User: The target is a bacterial 7,8-dihydroneopterin aldolase: MDSIRINDLKIPARHGVYDFEKSKDGIFEIDLELFCNLKGAGISDRLGDTLDYQEIISFTIEEFTKKRYKLVEAVAESVCRRLLKEFQIEKVVIRVRKPHAPIKADFKNVEVELTRVKK

The starting design is a 70-residue minibinder: SREEYRRLAERFARMSRDAGRRGDMEASSSYYALYARYKNLAEGDERDEDELEWLERFSRDAMEEYERSQ

Predicted starting complex, target first:
């Protein structure tokens, strides 16, 4: 199945229940993989035959910042379900990387990945 | 206040469009996210004091950076 990927969308937000460092930026990084049929658009060369990724980016930002969630999994779930409902997408994979984890270890980040398929 | 949130939403919406016109898409996206959050607050969305404190600091830094880019 064909896909469109939106990589490293950066969204300032305040999610989570606990933060030991108040000076840190609240920048989340999001990847989206949008599974849909692109054959028609590839043949027609018409903008109306493909997904409007600018609209999807704006929609994702709005849903991601709709309210504060306690769990990254919860906001990721909401984004996935709303994208599947509002756009012609058969399957979505979202990856969310949260800023700073207060863990005594050397690592780059923690990433949550969800996969959701249209009902 | 609700009126203050509306004014901030409008300000960040303008900042987002301006940054996008200049090709600064990282700034444009950040300003758009701030617009979206203040719009929801202006519409009577639930308030979280910890988030509001963070939001105020983040917004102030964003506005200062924007003014320096003018």
């Amino acid at each position: 199945m064909d896909s469109i990927r939106i990589n490293d969308l950066k969204i300032p937000a305040r999610h989570g229940v606990y933060d030991f460092e108040k000076s840190k930026d609240g920048i989340f990084e999001i990847d989206l993989e949008l599974f849909c049929n692109l054959k028609g658009a590839g043949i027609s060369d018409r903008l109306g035959d493909t997904l409007d990724y600018q609209e999807i980016i704006s929609f994702t930002i709005e849903e991601f910042t709709k309210k504060r969630y306690k769990l990254v999994e919860a906001v990721a779930e909401s984004v996935c379900r709303r994208l599947l409902k509002e756009f012609q997408i058969e399957k979505v994979v979202i990856r969310v990387r949260k800023p700073h984890a207060p863990i005594k270890a050397d690592f780059k980040n923690v990433e949550v990945e969800l996969t959701r398929v249209k009902k | 206040s609700r009126e203050e949130y509306r004014r901030l939403a409008e300000r960040f919406a303008r900042m987002s469009r301006d940054a996008g016109r200049r090709g600064d898409m990282e700034a444009s996206s950040s300003y758009y996210a701030l617009y979206a959050r203040y719009k929801n607050l202006a519409e009577g969305d639930e308030r979280d004091e910890d988030e509001l404190e963070w939001l105020e600091r983040f917004s102030r830094d964003a506005m200062e950076e924007y003014e320096r880019s003018q």

Where do they meet?

Advisor: Binder helices 2 and 3 and their connecting loop cover target strand residues Pro12 and Ile27, a helix face from Ser58 to Lys66, and loops carrying Arg14 and Arg68. All structures and binding effects here are computed, not measured, and may be mistaken.

User: Binder Ala33, in helix 2, rests against target Pro12. Does A33L cost us any binding?

Advisor: Yes, a large loss is predicted. The variant has no reliable placement on the target, so its contacts are unknown. Leucine probably needs more room than the space beside Pro12 allows.

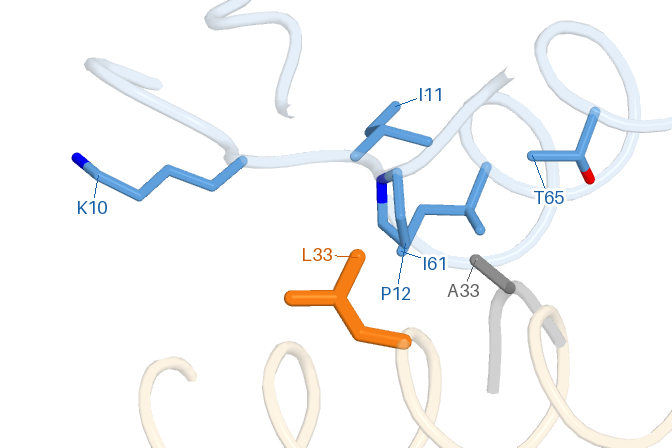
A33L, with the old side chain gray, the new one orange, and target residues including Pro12, Ile61 and Thr65 blue. The close-ups each come from a single predicted structure, whose polar contacts are dashed; the description keeps to bonds found in a majority of the models.

User: Binder Trp54, in helix 3, covers target Pro12, Ala13, Arg14 and Gly26. Is W54Y harmful or helpful?

Advisor: Very harmful, by prediction, and no dependable complex emerges. Tyrosine's smaller ring may cover this stretch less well than the broad indole.

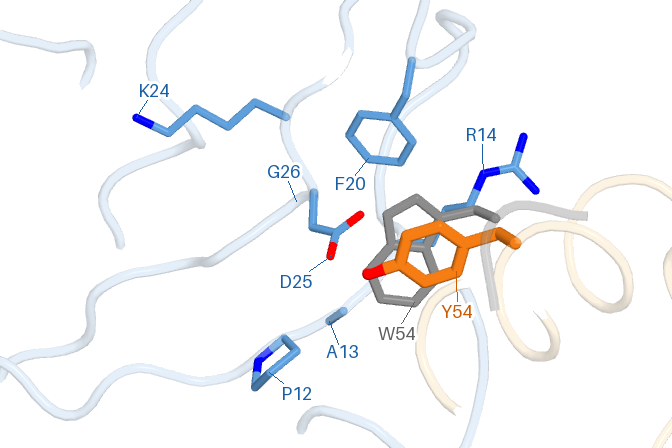
W54Y beside target Pro12, Ala13, Arg14 and Gly26.

User: Binder Glu51, in helix 3, lies against target Arg14 and Arg68. Where does E51A land relative to the working design?

Advisor: Far below it in the predictions, with its position unresolved. A long acidic side chain plausibly suits these arginines, and alanine offers neither reach nor charge.

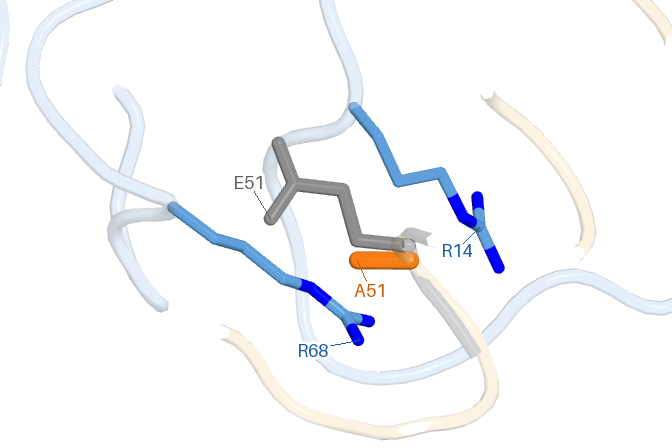
E51A laid onto the earlier design's pose, with target Arg14 and Arg68.

User: Binder Arg37, in helix 2, touches target Thr65 and hydrogen-bonds to the Lys66 backbone. Is binding diminished with R37W?

Advisor: No, predicted binding is about the same, and the swap is not kept. Tryptophan contacts target Ala13, Arg14 and Thr65 and hydrogen-bonds to the Pro12 backbone. Binder Arg47 gains backbone hydrogen bonds to target Thr65 and Lys66, while binder Ser30, Asn40 and Asp48 lose contacts. The gains and losses may cancel.

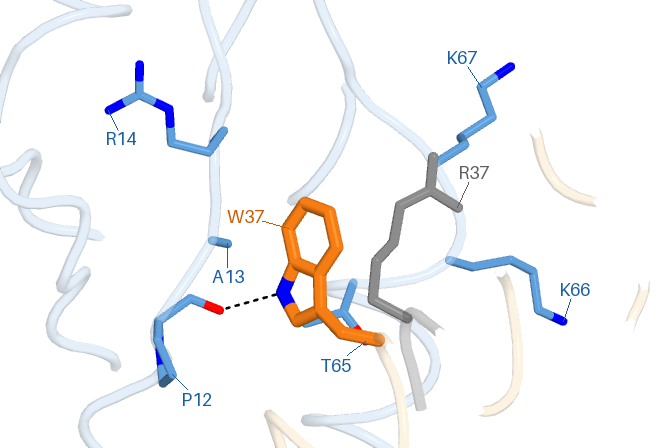
R37W among target Pro12, Ala13, Arg14, Thr65 and Lys66.

User: R37A removes that same arginine from beside target Thr65 and Lys66. Is it favourable or unfavourable?

Advisor: Strongly unfavourable as modelled, leaving no trustworthy pose. Since tryptophan is tolerated, the likely problem is lost reach toward Thr65 more than lost charge.

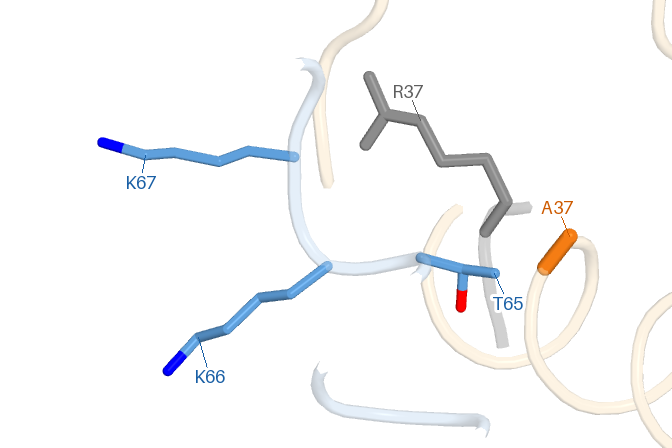
R37A near target Thr65, Lys66 and Lys67.

User: Binder Glu53, in helix 3, only grazes target Lys22. Does E53G cost anything?

Advisor: Yes, predicted binding falls sharply, and the binder's placement becomes uncertain. So faint a contact doesn't explain that. Glycine's flexibility may destabilize the helix.

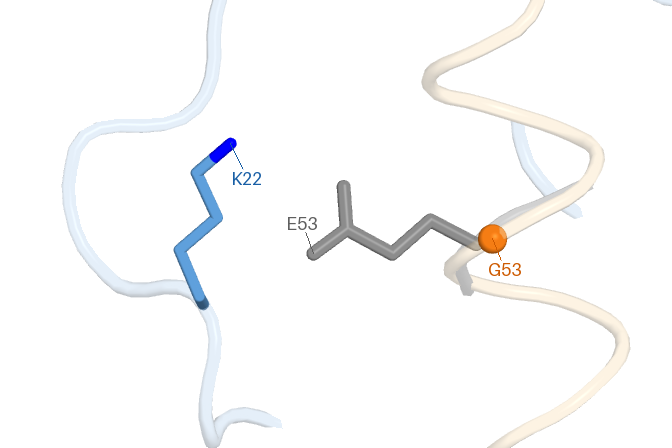
E53G overlaid on the earlier design's pose, with target Lys22.

User: Binder Phe58, in helix 3, sits against target Pro12 and Ile27. Does F58W help or harm the complex?

Advisor: It is predicted to do great harm, with no convincing bound arrangement. The larger ring may not fit this nonpolar patch.

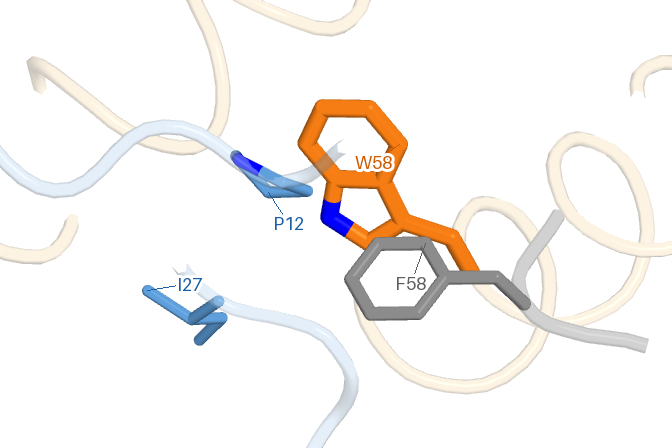
F58W beside target Pro12 and Ile27.

User: F58V puts a smaller side chain at that same patch. Where does it land?

Advisor: Far below the working design as computed, again without a settled pose. Valine may fall short of the patch, and it is less suited to helices. With tryptophan also disfavoured, phenylalanine's shape seems to matter.

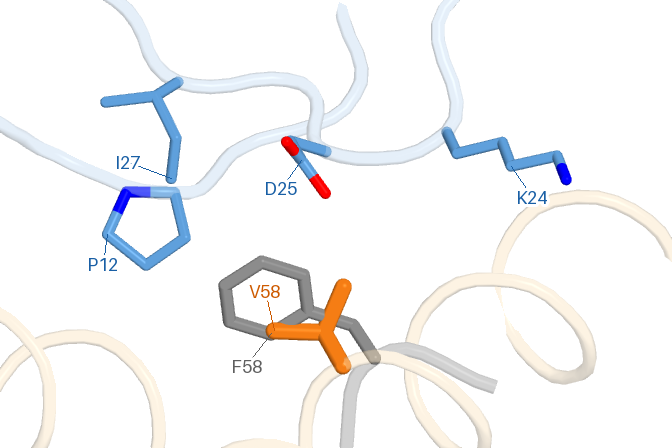
F58V with target Pro12, Lys24, Asp25 and Ile27.

User: Back to binder Arg37, which meets target Thr65 and the Lys66 backbone. Does R37M diminish binding?

Advisor: No, predicted binding is greatly enhanced, and this becomes the working design. Methionine keeps the Thr65 contact without the hydrogen bond. Binder Arg47 now bonds to the backbone of target Thr65 and Lys66, and binder Glu26 meets target Lys10, while binder Asn40, Asp48 and Trp54 give up some contact.

A flexible nonpolar chain probably fits here better than short alanine, bulky tryptophan or charged arginine. The Arg47 bonds alone seem insufficient to explain the gain, since R37W has them too.

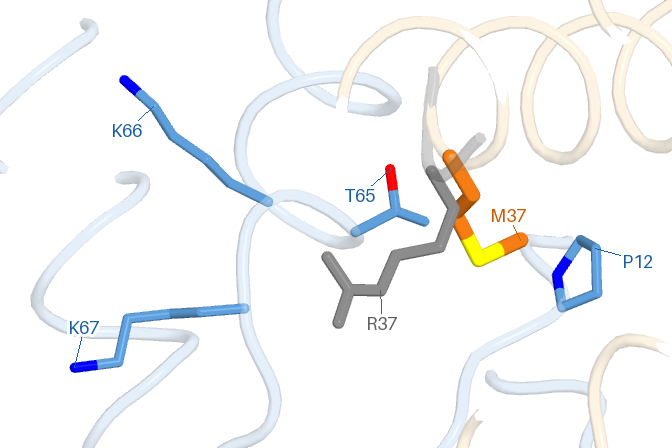
R37M near target Pro12, Thr65, Lys66 and Lys67.

User: Binder Tyr32, in helix 2, lies along target Ser58, Ile61 and Glu62, hydrogen-bonding to Glu62. State whether Y32Q is favourable or unfavourable.

Advisor: Very unfavourable, the prediction says. Glutamine touches Ser58 and Ile61 and hydrogen-bonds to Ser58, but loses Glu62. The ring likely supplies broad packing while holding its hydroxyl within reach of that carboxylate.

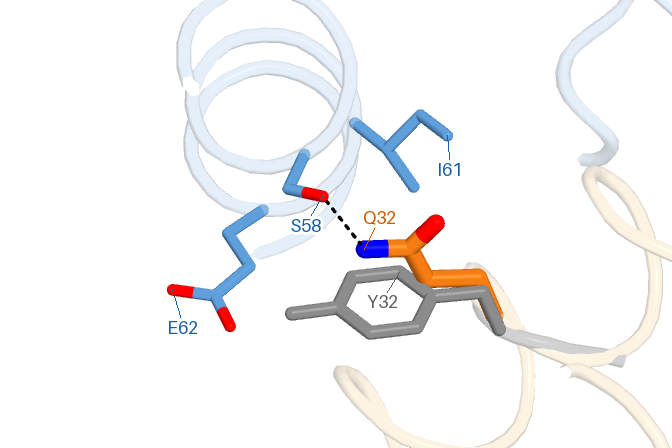
Y32Q against target Ser58, Ile61 and Glu62.

User: Binder Arg47, in the loop, now hydrogen-bonds to the backbone of target Thr65 and Lys66. Is there a cost to R47Y?

Advisor: Yes, a heavy one in modelled binding. Tyrosine merely brushes Thr65, and binder Asp50 loses its salt bridges to target Arg14 and Arg68. Arginine donates hydrogen bonds well to the carbonyls at a helix end, which may also steady the neighbouring interface.

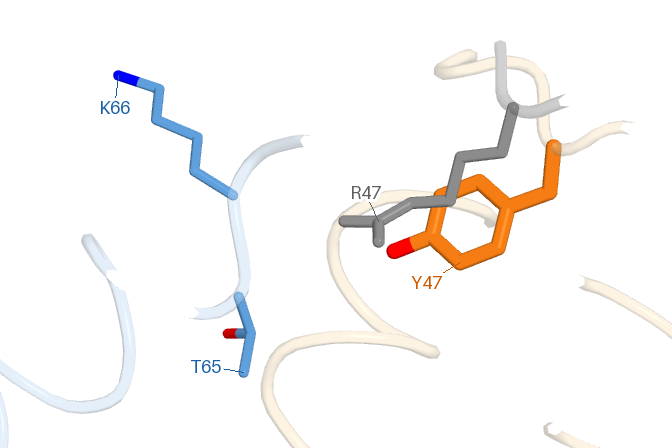
R47Y beside target Thr65 and Lys66.

User: Binder Ser30, in helix 2, touches target Pro12. Is S30I harmful or helpful?

Advisor: Helpful, by prediction, so it joins R37M in the working design. Isoleucine still meets Pro12, and binder Ser29 gains a hydrogen bond to the target's Lys10 backbone. A larger nonpolar surface probably suits the proline ring better than a hydroxyl does.

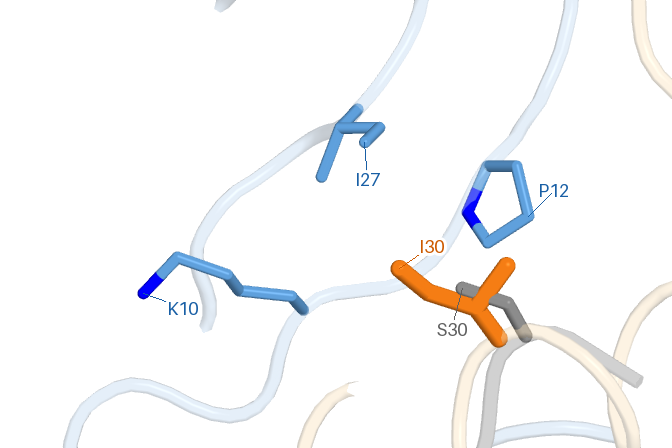
S30I with target Lys10, Pro12 and Ile27.

User: Binder Glu56, in helix 3, has no lasting contact with the target. Where does E56R land?

Advisor: On par in predicted binding, so Glu56 stays. Arginine makes no consistent contact either, which probably explains why reversing the charge matters little.

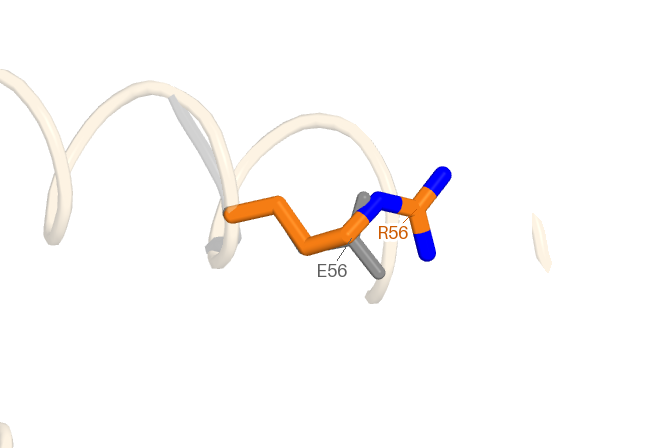
E56R, with no target residue close enough to draw.

User: Binder Arg57, in helix 3, sits near the like charge of target Arg14. Is binding diminished with R57K?

Advisor: No, it is computed to be about level, and Arg57 stays. Lysine has no regular target contact. Moving the charge away from Arg14 brings no clear benefit, suggesting that any repulsion is mild.

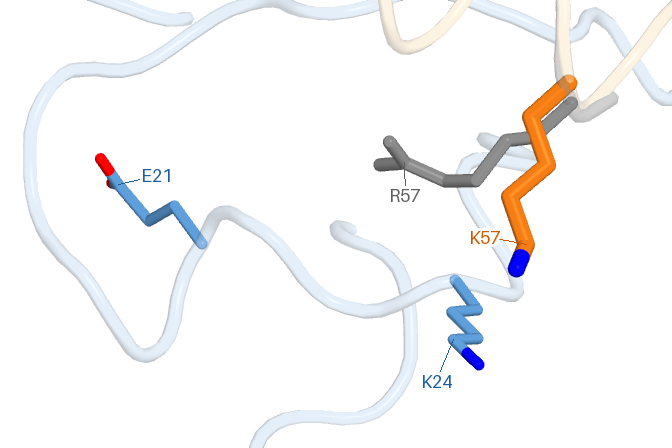
R57K with target Glu21 and Lys24.

User: Binder Asp50, in helix 3, forms salt bridges with target Arg14 and Arg68. Is D50E favourable or unfavourable?

Advisor: Neither; it looks neutral in the prediction and is not kept. Glutamate retains those bridges and adds one to target Lys22, but also approaches the negative target Asp19. The added attraction and repulsion may offset each other.

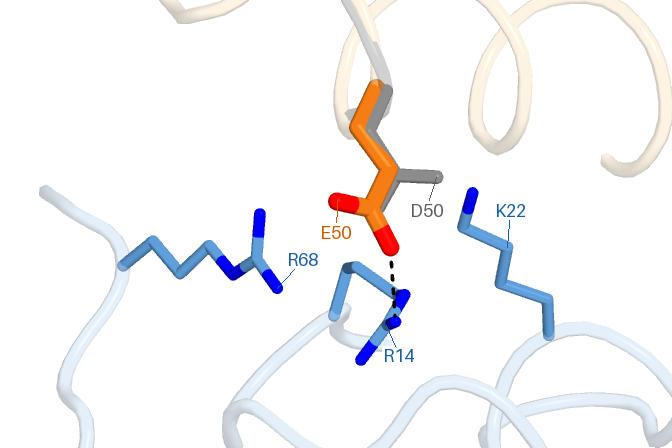
D50E among target Arg14, Lys22 and Arg68.

User: Binder Phe58 still rests on target Pro12 and Ile27. Does F58E cost us binding?

Advisor: Yes, a loss is expected. Glutamate leaves that patch and only skims target Lys24, while binder Glu51 loses its packing against target Arg14. A carboxylate is presumably a poor substitute for a ring on a nonpolar surface.

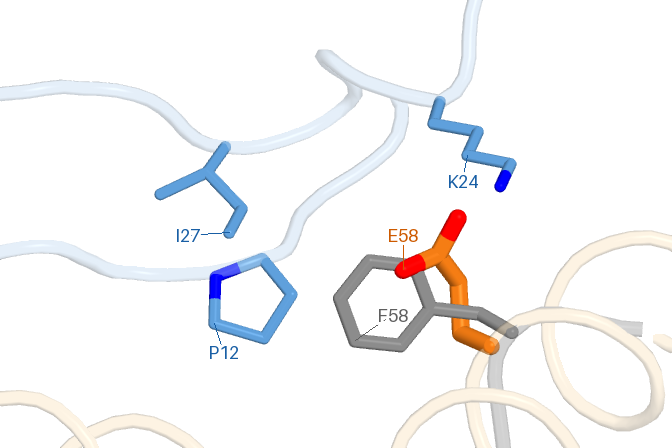
F58E near target Pro12, Lys24 and Ile27.

User: Binder Trp54 now covers target Pro12, Ala13 and Arg14. Is W54Y harmful or helpful in this working design?

Advisor: Harmful as modelled, though this trial does yield a pose. Tyrosine contacts target Ala13, Arg14 and Gly26 and hydrogen-bonds to the backbone of Ala13 and Gly26, but loses Pro12. The new bonds apparently don't repay the lost packing.

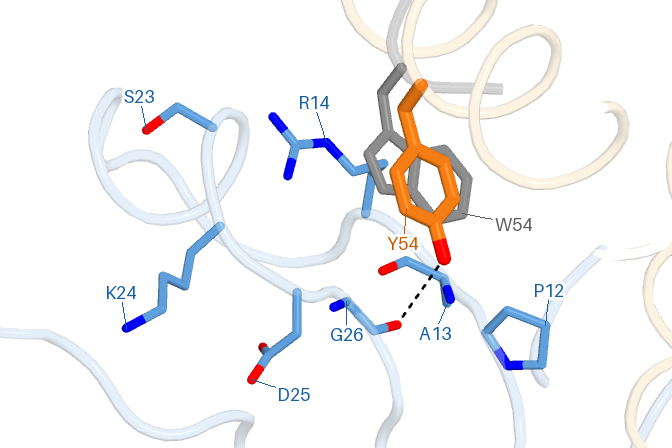
W54Y with target Pro12, Ala13, Arg14 and Ser23 through Gly26.

User: Binder Ser29, in helix 2, hydrogen-bonds to the target's Lys10 backbone. Where does S29W land?

Advisor: About level with the working design in the predictions, so serine stays. Tryptophan nestles against target Leu9, Ile57, Ser58 and Ile61, but the hydrogen bond goes, and binder Ala36 parts from target Glu62. It looks like an even trade.

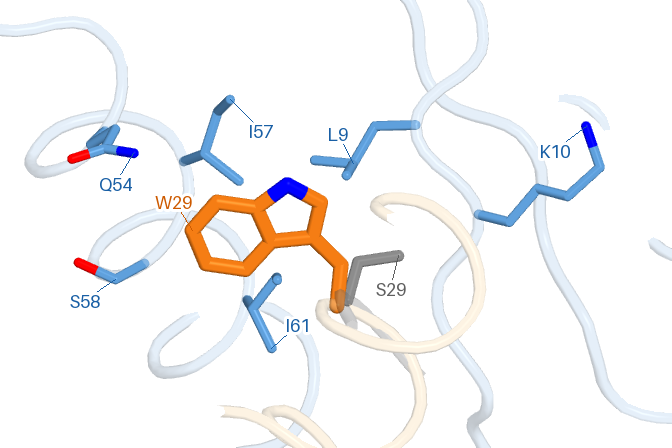
S29W among target Leu9, Lys10, Ile57, Ser58 and Ile61.

User: Binder Ala36, in helix 2, touches target Glu62. Does A36K diminish binding?

Advisor: Yes, predicted binding is greatly diminished. Lysine keeps the contact and forms a salt bridge with Glu62, yet binder Tyr32 loses its packing there, and binder Ser29 loses its bond to target Lys10. The longer chain may disturb how helix 2 sits.

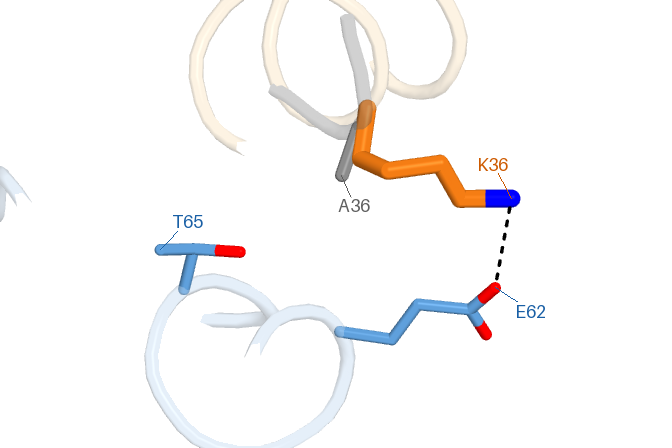
A36K beside target Glu62 and Thr65.

User: Which design ranks best overall?

Advisor: R37M+S30I, which is predicted to bind far better than the start and has a confidently modelled interface. Its sequence is: SREEYRRLAERFARMSRDAGRRGDMEASSIYYALYAMYKNLAEGDERDEDELEWLERFSRDAMEEYERSQ

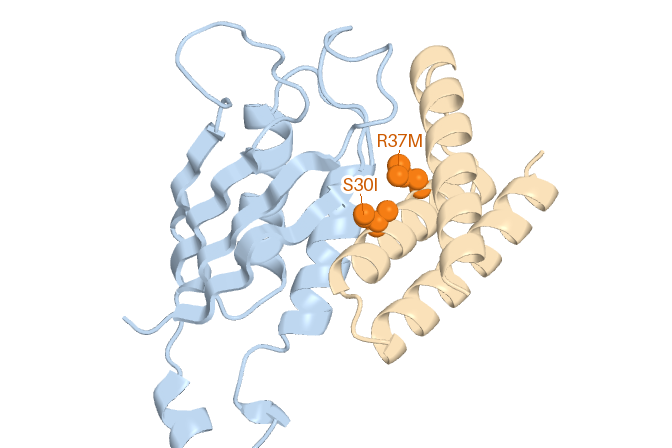
The whole final complex, with the target pale blue, the binder pale orange, and binder Ile30 and Met37 as orange spheres.

User: What does this target want from a binder?

Advisor: The predictions favour closely fitted nonpolar cover around target Pro12, supplied by binder Ile30, a small Ala33, and the rings of Trp54 and Phe58. Along the target helix, they favour binder Tyr32 for packing and hydrogen bonding, a compact Ala36, and a flexible, nonpolar Met37. Binder Arg47 supplies hydrogen bonds to the backbone at that helix's end, while acidic binder residues 50 and 51 face target Arg14 and Arg68.

They disfavour added bulk at binder positions 33 and 36, alanine at 37 or 51, glycine at 53, and the replacements tried for Tyr32, Arg47, Trp54 and Phe58. Binder positions 29, 50, 56 and 57 tolerate the swaps tried without gaining from them. A new hydrogen bond or salt bridge is not expected to help here if it comes at the price of existing packing.